Reshaping a minibinder against a Psychroflexus anti-sigma factor

The target was an anti-sigma factor from Psychroflexus, or possibly one domain of it: MKPHYILFIFSLLLFTSCSNTVEFPVSDIIPAAEAKAVVMKDNNENYQIKLEIDNLTEPNRLNPPKKYYVFWAETEHGSQNLGQIKVREAMLSSKKYAELETSTPHKPLRLVISAENEVDKASPGTFTVLEANVEY

The starting design was a helical minibinder of 69 residues: SERRRKIRNILKKEFPKEYRRIRRKIKKYVKKYGRLTREQRIELFELLSSQFSNPNVKDLIFILMEELQ

In silico complex, binder last:
């Protein structure tokens, strides 16, 4: 019994990576969507962010309809536009999903996904579909 | 069918590393158990699908499992 704890603790030490997993709460707007992100600080003081979303409906099916999803990091330096999230469709099953890998030089405190009619905005509009704090 | 073959070829080109891993695991499983029962095929499909998050890779697994016939 005690050897199992030692082996489990040793296994935890082997996973000492500098990454933070972000689980997004279920959205009231798109409740079928399941979103998560991984935030990793690299050696150059940049934060690498990998976002994955399952069951992401097209933004034109929202109410009101929108043209794009946009990914944001809220930082001490304000909101950072991390780019458009594009909905993809699996070729056989037709399942809709999204993936995005991006980076920012500013520490992300909160991750936001908004529905927008423009991609190149300086700050998110009021139509937030998914959001989560980053726990460090 | 020709549609599934085209899809398989597109997905193999887009996910070459995943394709090789899937093929290797299928080959190893068949070597261990021989001709698979329906239940073993379902079990193998679920095992492989749990190792990949991308739905297109899961579609590739499904096509490759059908080709075992």

The site centred on a target loop, M91, L92 and S93, and the strands beside it, which carry R88, A90, K95, Y97 and E99. From the binder's first helix, I7, I10 and L11 gathered around M91. From its fourth, F62 and I63 lay against L92, while N56 and D59 made hydrogen bonds to the loop. Binder N54 and P55 rested on target Y97.

All structures and effects here were computed from models of the complex, and none was measured. Each mutant was compared with its parent, the best design up to that point.

We began with N56S, which was predicted to perform far worse than the parent. At the start of the fourth helix, the asparagine had touched target A90 and hydrogen bonded to both the M91 backbone and Y97. With serine, the binder could not be placed reliably. A short hydroxyl side chain probably cannot span two partners as the amide did.

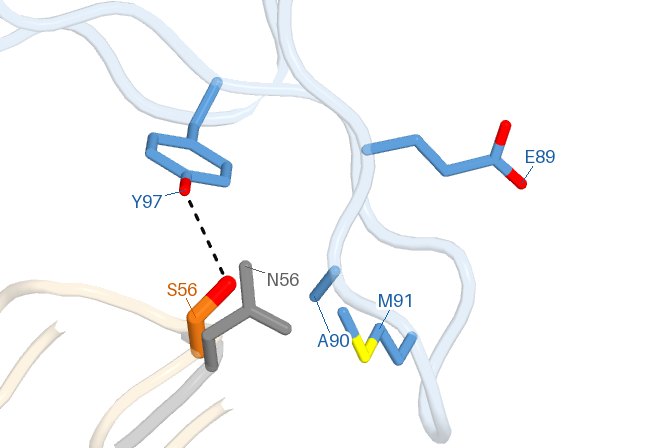
N56S near target E89, A90, M91 and Y97, with the old side chain gray, the new one orange and the target blue. Each close-up shows one of several predicted models, with close polar atoms joined by dashes; the description keeps to bonds found in a majority of the models.

Against the parent, N56A/D59H/F62Y likely lost on binding by a wide margin, and its position on the target was uncertain. Alanine removed the amide at 56, and tyrosine added a hydroxyl to the ring beside target L92. Histidine replaced an aspartate that had hydrogen bonded to the backbone of L92 and S93 and to the S93 side chain. Any of the three could have been responsible.

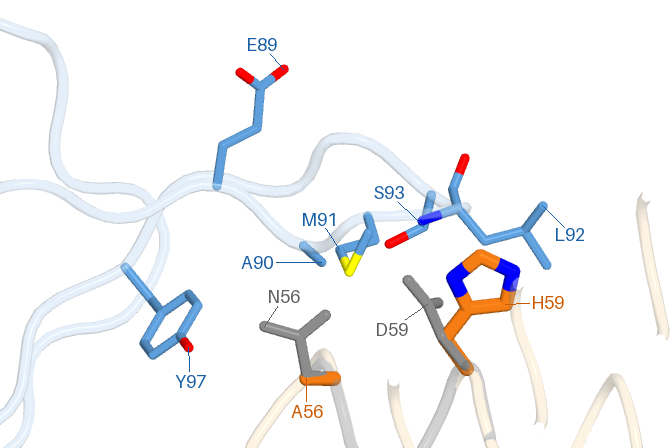
N56A and D59H, laid onto the parent's pose, near target A90, M91, L92, S93 and Y97.

With N54M/D59N, the target was expected to be held far more weakly, and no dependable complex emerged. Methionine replaced the loop asparagine lying against target Y97. At 59, asparagine kept the size of aspartate but traded an accepting oxygen for a donor, which may suit the target's backbone NH groups poorly. The two effects could not be separated.

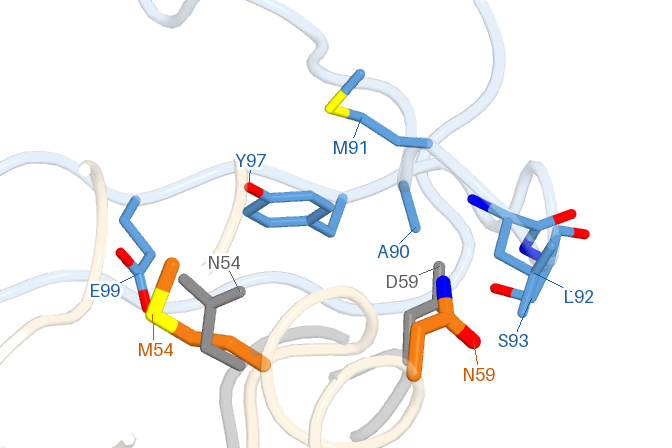
N54M and D59N, laid onto the parent's pose, near target M91, L92, S93, Y97 and E99.

Introduced into the binder, D59Y/F62M gave a predicted affinity that was severely compromised, with no settled binding arrangement. A bulky ring replaced the carboxylate that had held target L92 and S93, and a flexible chain replaced the phenyl ring against L92. The loop may have lost polar and nonpolar support together.

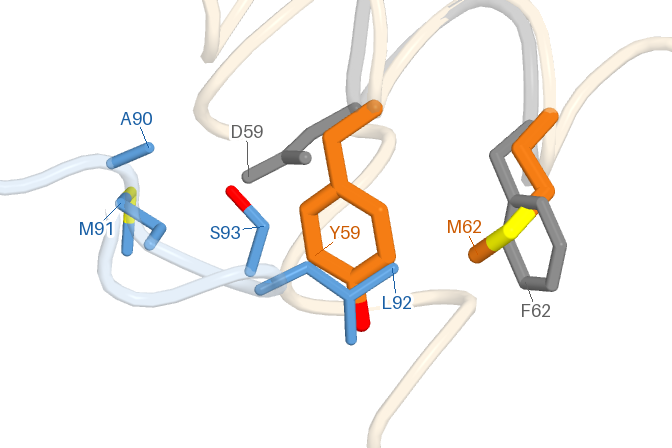
D59Y and F62M, laid onto the parent's pose, near target A90, M91, L92 and S93.

Under F15W, the modelled interaction was disfavoured. The phenylalanine, in the loop after the first helix, had made no consistent contact with the target, and the tryptophan mutant could not be docked with certainty. The contacts did not explain this loss.

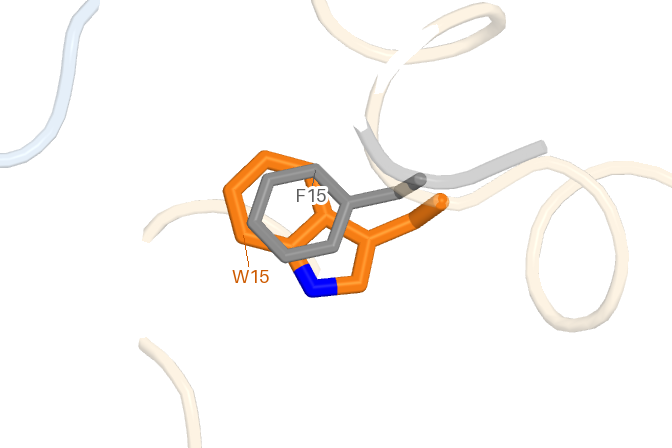
F15W, with no target residue close enough to be drawn.

The R3F substitution hurt predicted binding. This arginine in the first helix had only grazed target M91. A phenyl ring might seem a natural partner for methionine, but the model found no reliable placement for the mutant, and so faint an original contact says little about why.

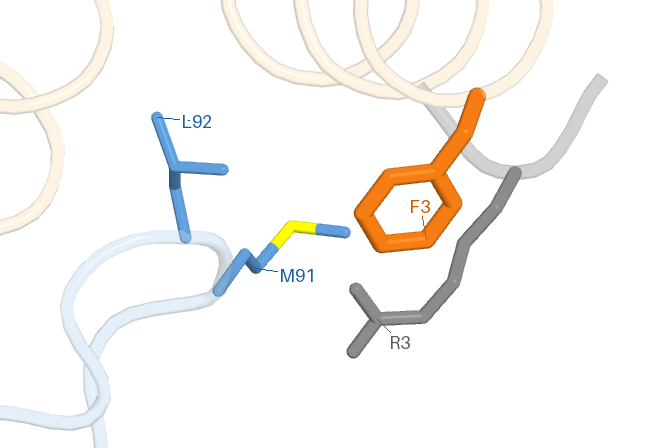
R3F near target M91 and L92.

The R3L/F62W/I63M mutant performed far worse than the parent in the prediction, which left its orientation unresolved. Besides replacing the arginine near target M91, it changed both fourth-helix residues that had cradled L92. All the new side chains were hydrophobic, so shape may matter here as well as greasiness, though no one substitution could be blamed.

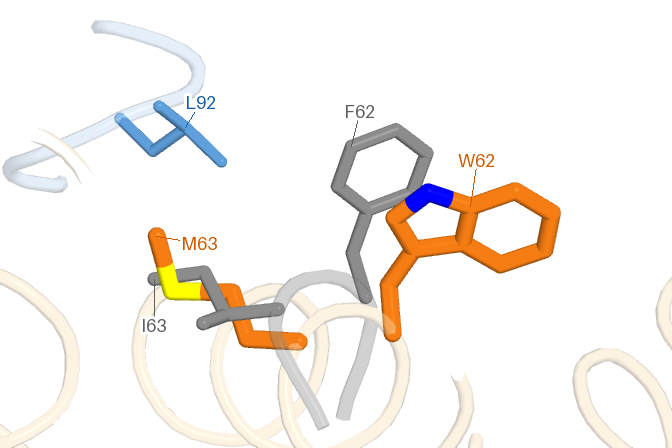
F62W and I63M, laid onto the parent's pose, near target L92.

S53R likely won on binding against the parent. The serine, in the loop before the fourth helix, had just brushed target E52. Arginine lay along target E52 and D54, formed a salt bridge with that aspartate and hydrogen bonded to the E34 backbone. Binder D59 also gained a hydrogen bond to the target's M91 backbone. A long, positive side chain plausibly suited this acidic patch, despite the like charge of target K36 nearby. This mutant became the parent.

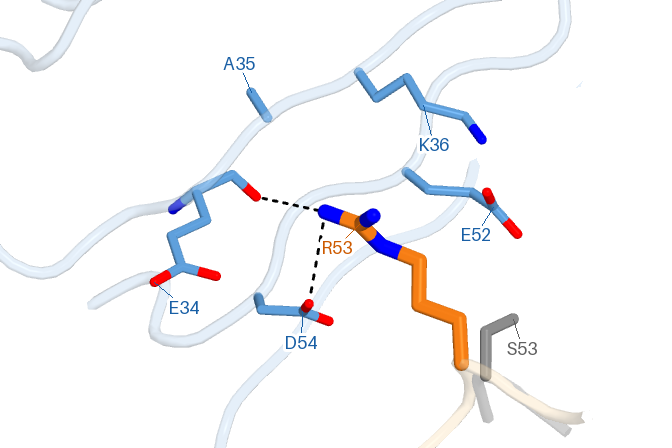
S53R near target E34, K36, E52 and D54.

With I26V/S50K/K58Q, the target was expected to be held more tightly. Positions 26 and 50, in the second and third helices, had no lasting target contact before or after. In the fourth helix, the new Q58 lightly touched target K95, and removing a positive charge near that lysine may have helped. Binder N54 gained a hydrogen bond to target Y97, while R53 lost its bond to E34 and its packing against target E52 and D54. No single substitution could take the credit, and all three were carried forward.

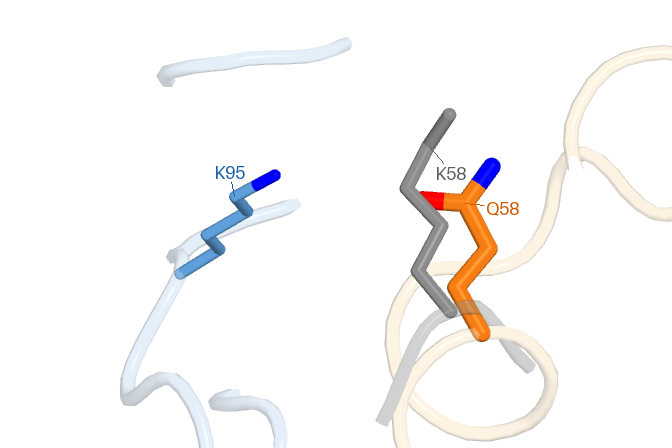
K58Q near target K95.

I7L/N54Q gave a computed affinity that was badly compromised, with no trustworthy pose. Binder I7 had pressed against target M91, and N54 by now both touched and hydrogen bonded to Y97 and E99. These substitutions looked conservative, but moving a branch point or lengthening an amide by one carbon could each upset a close fit.

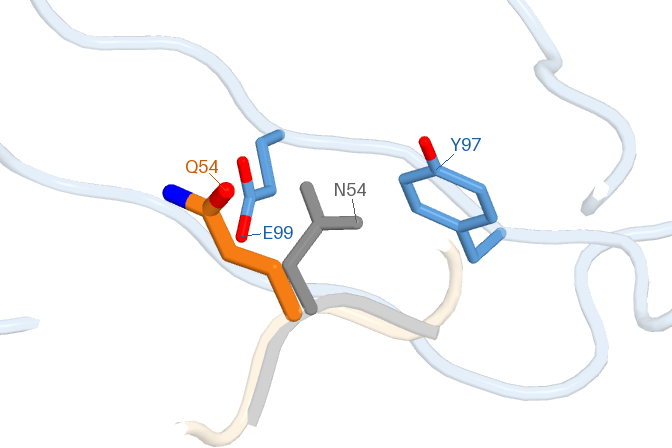
N54Q, laid onto the parent's pose, near target Y97 and E99.

Under P55V, the predicted interaction was strongly disfavoured. The proline had opened the fourth helix and nestled against target K95 and Y97, whereas the valine mutant found no definite resting place. Proline's ring probably both fixed the local backbone and gave the tyrosine a compact surface to lean on.

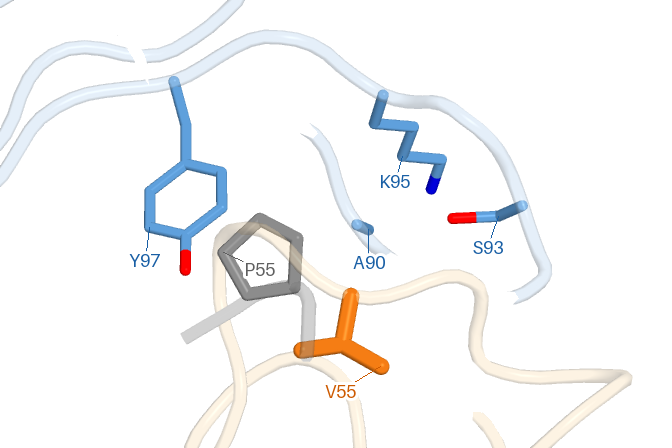
P55V, laid onto the parent's pose, near target A90, S93, K95 and Y97.

F15W, made again on the current parent, helped predicted binding. Where phenylalanine had no regular contact, the larger tryptophan just reached target R88 and Y97. Binder I7 picked up a contact with target L92, and R53 lost its salt bridge. Such light touches hardly explained the gain, but the reversal suggested that this substitution depended on the rest of the sequence. The tryptophan was kept.

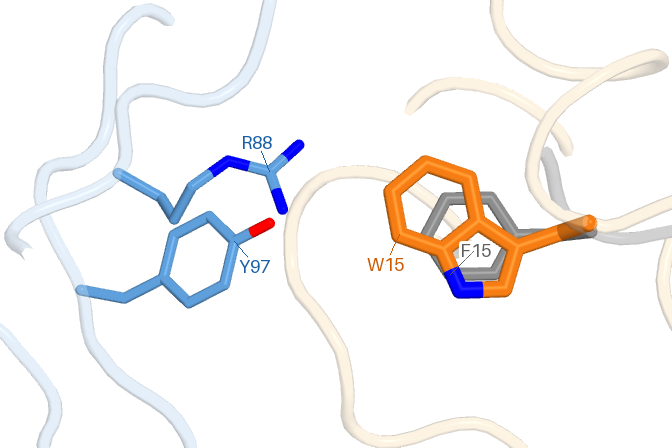
F15W near target R88 and Y97.

W15E/R53V/P55R was predicted to perform far worse than the parent, and the complex was poorly defined. It removed the tryptophan near target R88 and Y97, the arginine near K36, and the proline against Y97. Losing the proline could have been enough, given P55V, but this mutant did not isolate it.

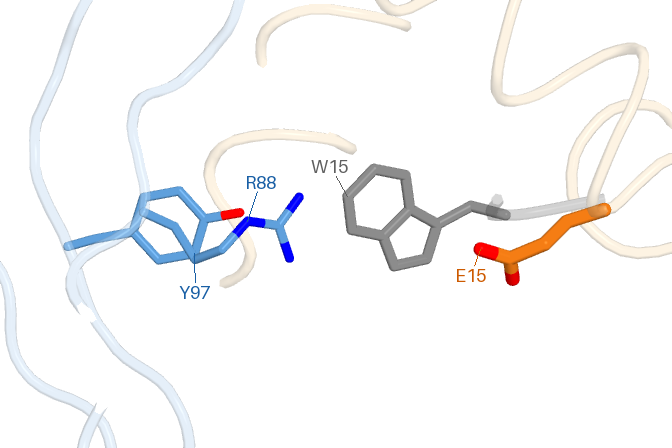
W15E, laid onto the parent's pose, near target R88 and Y97.

Against the parent, P55W likely lost heavily on binding. The proline's contact with target Y97 gave way to an uncertain placement of the whole binder. A large aromatic had now failed where a small aliphatic had, supporting the idea that proline's particular shape and rigidity mattered.

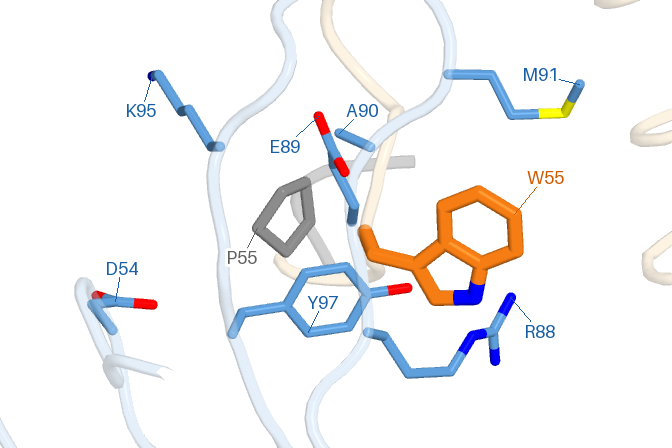
P55W, laid onto the parent's pose, near target R88, A90, K95 and Y97.

With I10L/D59E/F62M, the target was expected to be held much more weakly, and no clear binding mode remained. Binder I10 and F62 had flanked target M91 and L92, while D59 had bonded to the backbone of all three loop residues and to the S93 side chain. Glutamate kept the charge but may have overshot those partners, although the other two substitutions could equally have contributed.

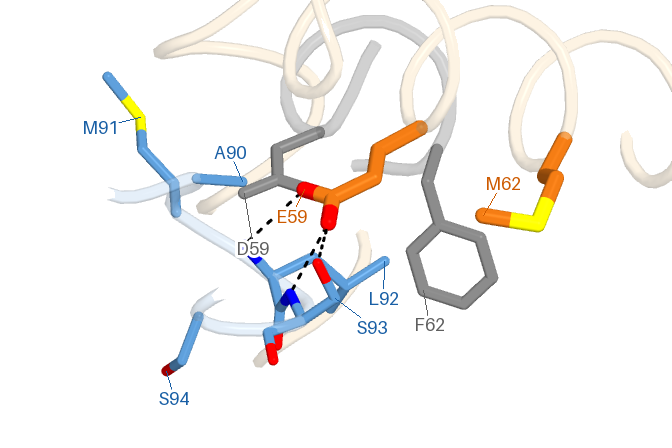
D59E and F62M near target A90, M91, L92, S93 and S94.

N56W gave a predicted affinity that was greatly reduced, and the binder could not be positioned with confidence. Tryptophan could hardly reproduce the asparagine's bonds to target M91 and Y97 in the small space beside A90. Since serine had also failed, the position appeared to need both the size and the bonding pattern of the amide.

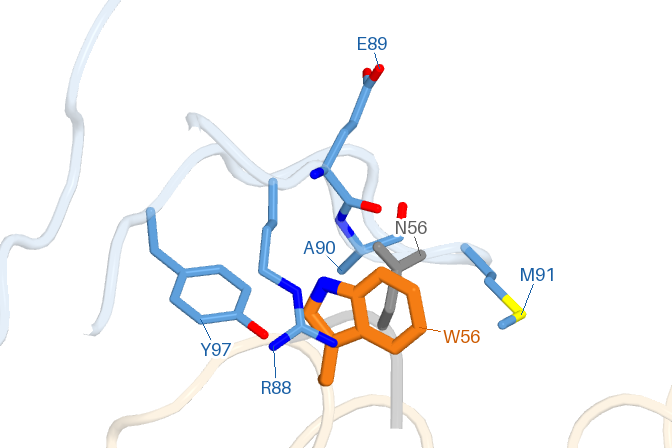
N56W near target R88, E89, A90, M91 and Y97.

Under R4L/R53S, the modelled interaction was favoured. In the first helix, R4 had only skimmed target L92, whereas leucine packed against it, a natural hydrophobic pairing, and binder I7 lost its own contact with L92. R53, already without its salt bridge, had been left near the positive charge of target K36. Restoring serine removed that likely repulsion and brought back a faint touch on E52. Either substitution could have produced the gain, and both were kept.

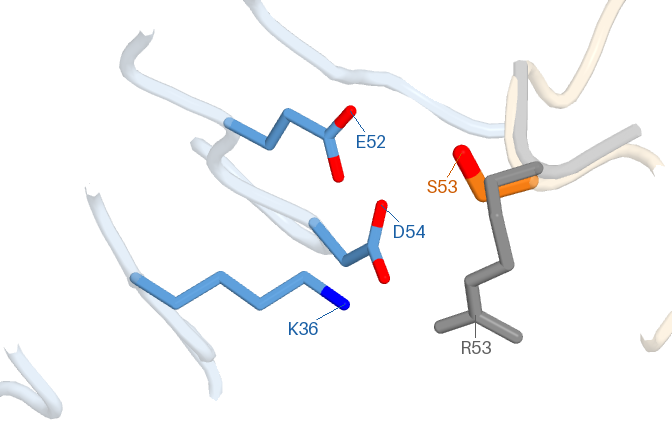
R53S near target K36, E52 and D54.

This was the best design overall, with a confidently modelled interface and predicted binding far better than at the start. It carried R4L/F15W/I26V/S50K/K58Q: SERLRKIRNILKKEWPKEYRRIRRKVKKYVKKYGRLTREQRIELFELLSKQFSNPNVQDLIFILMEELQ

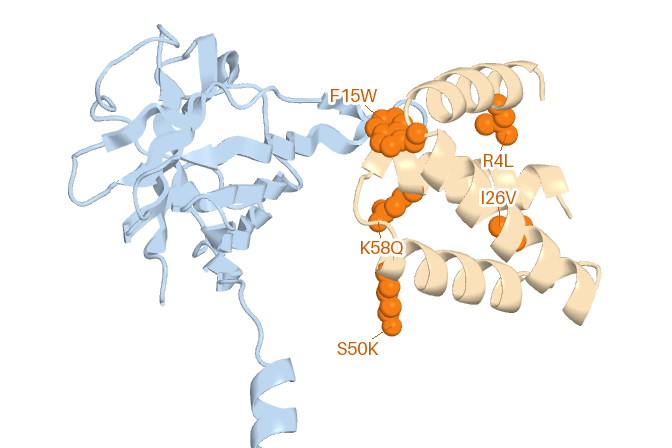
The whole final complex, with the target pale blue, the binder pale orange and side chains that differ from the start as orange spheres.

What the predictions favoured, then, was a hydrophobic cradle for the target's loop, with precisely placed polar groups beside it. Binder I7, I10 and L11 enclosed target M91, and L4, F62 and I63 enclosed L92. Binder N56 and D59 supplied short side chains that bonded to the loop's backbone. P55 gave a rigid surface to target K95 and Y97, and N54 offered an amide to E99. At the edge, binder E14 formed a salt bridge with target R88, though no mutant tested it.

The predictions argued most directly against replacing P55 or N56, where single substitutions were very costly. Every mutant altering I7, I10, N54, D59, F62 or I63 also fared far worse, although always alongside other substitutions, and phenylalanine at position 3 was unfavourable. The predicted gains came around the rim, where tryptophan at 15 helped in only one of two backgrounds and arginine at 53 proved dispensable. The models favoured leaving the centre intact and judging each rim substitution in the sequence that would carry it.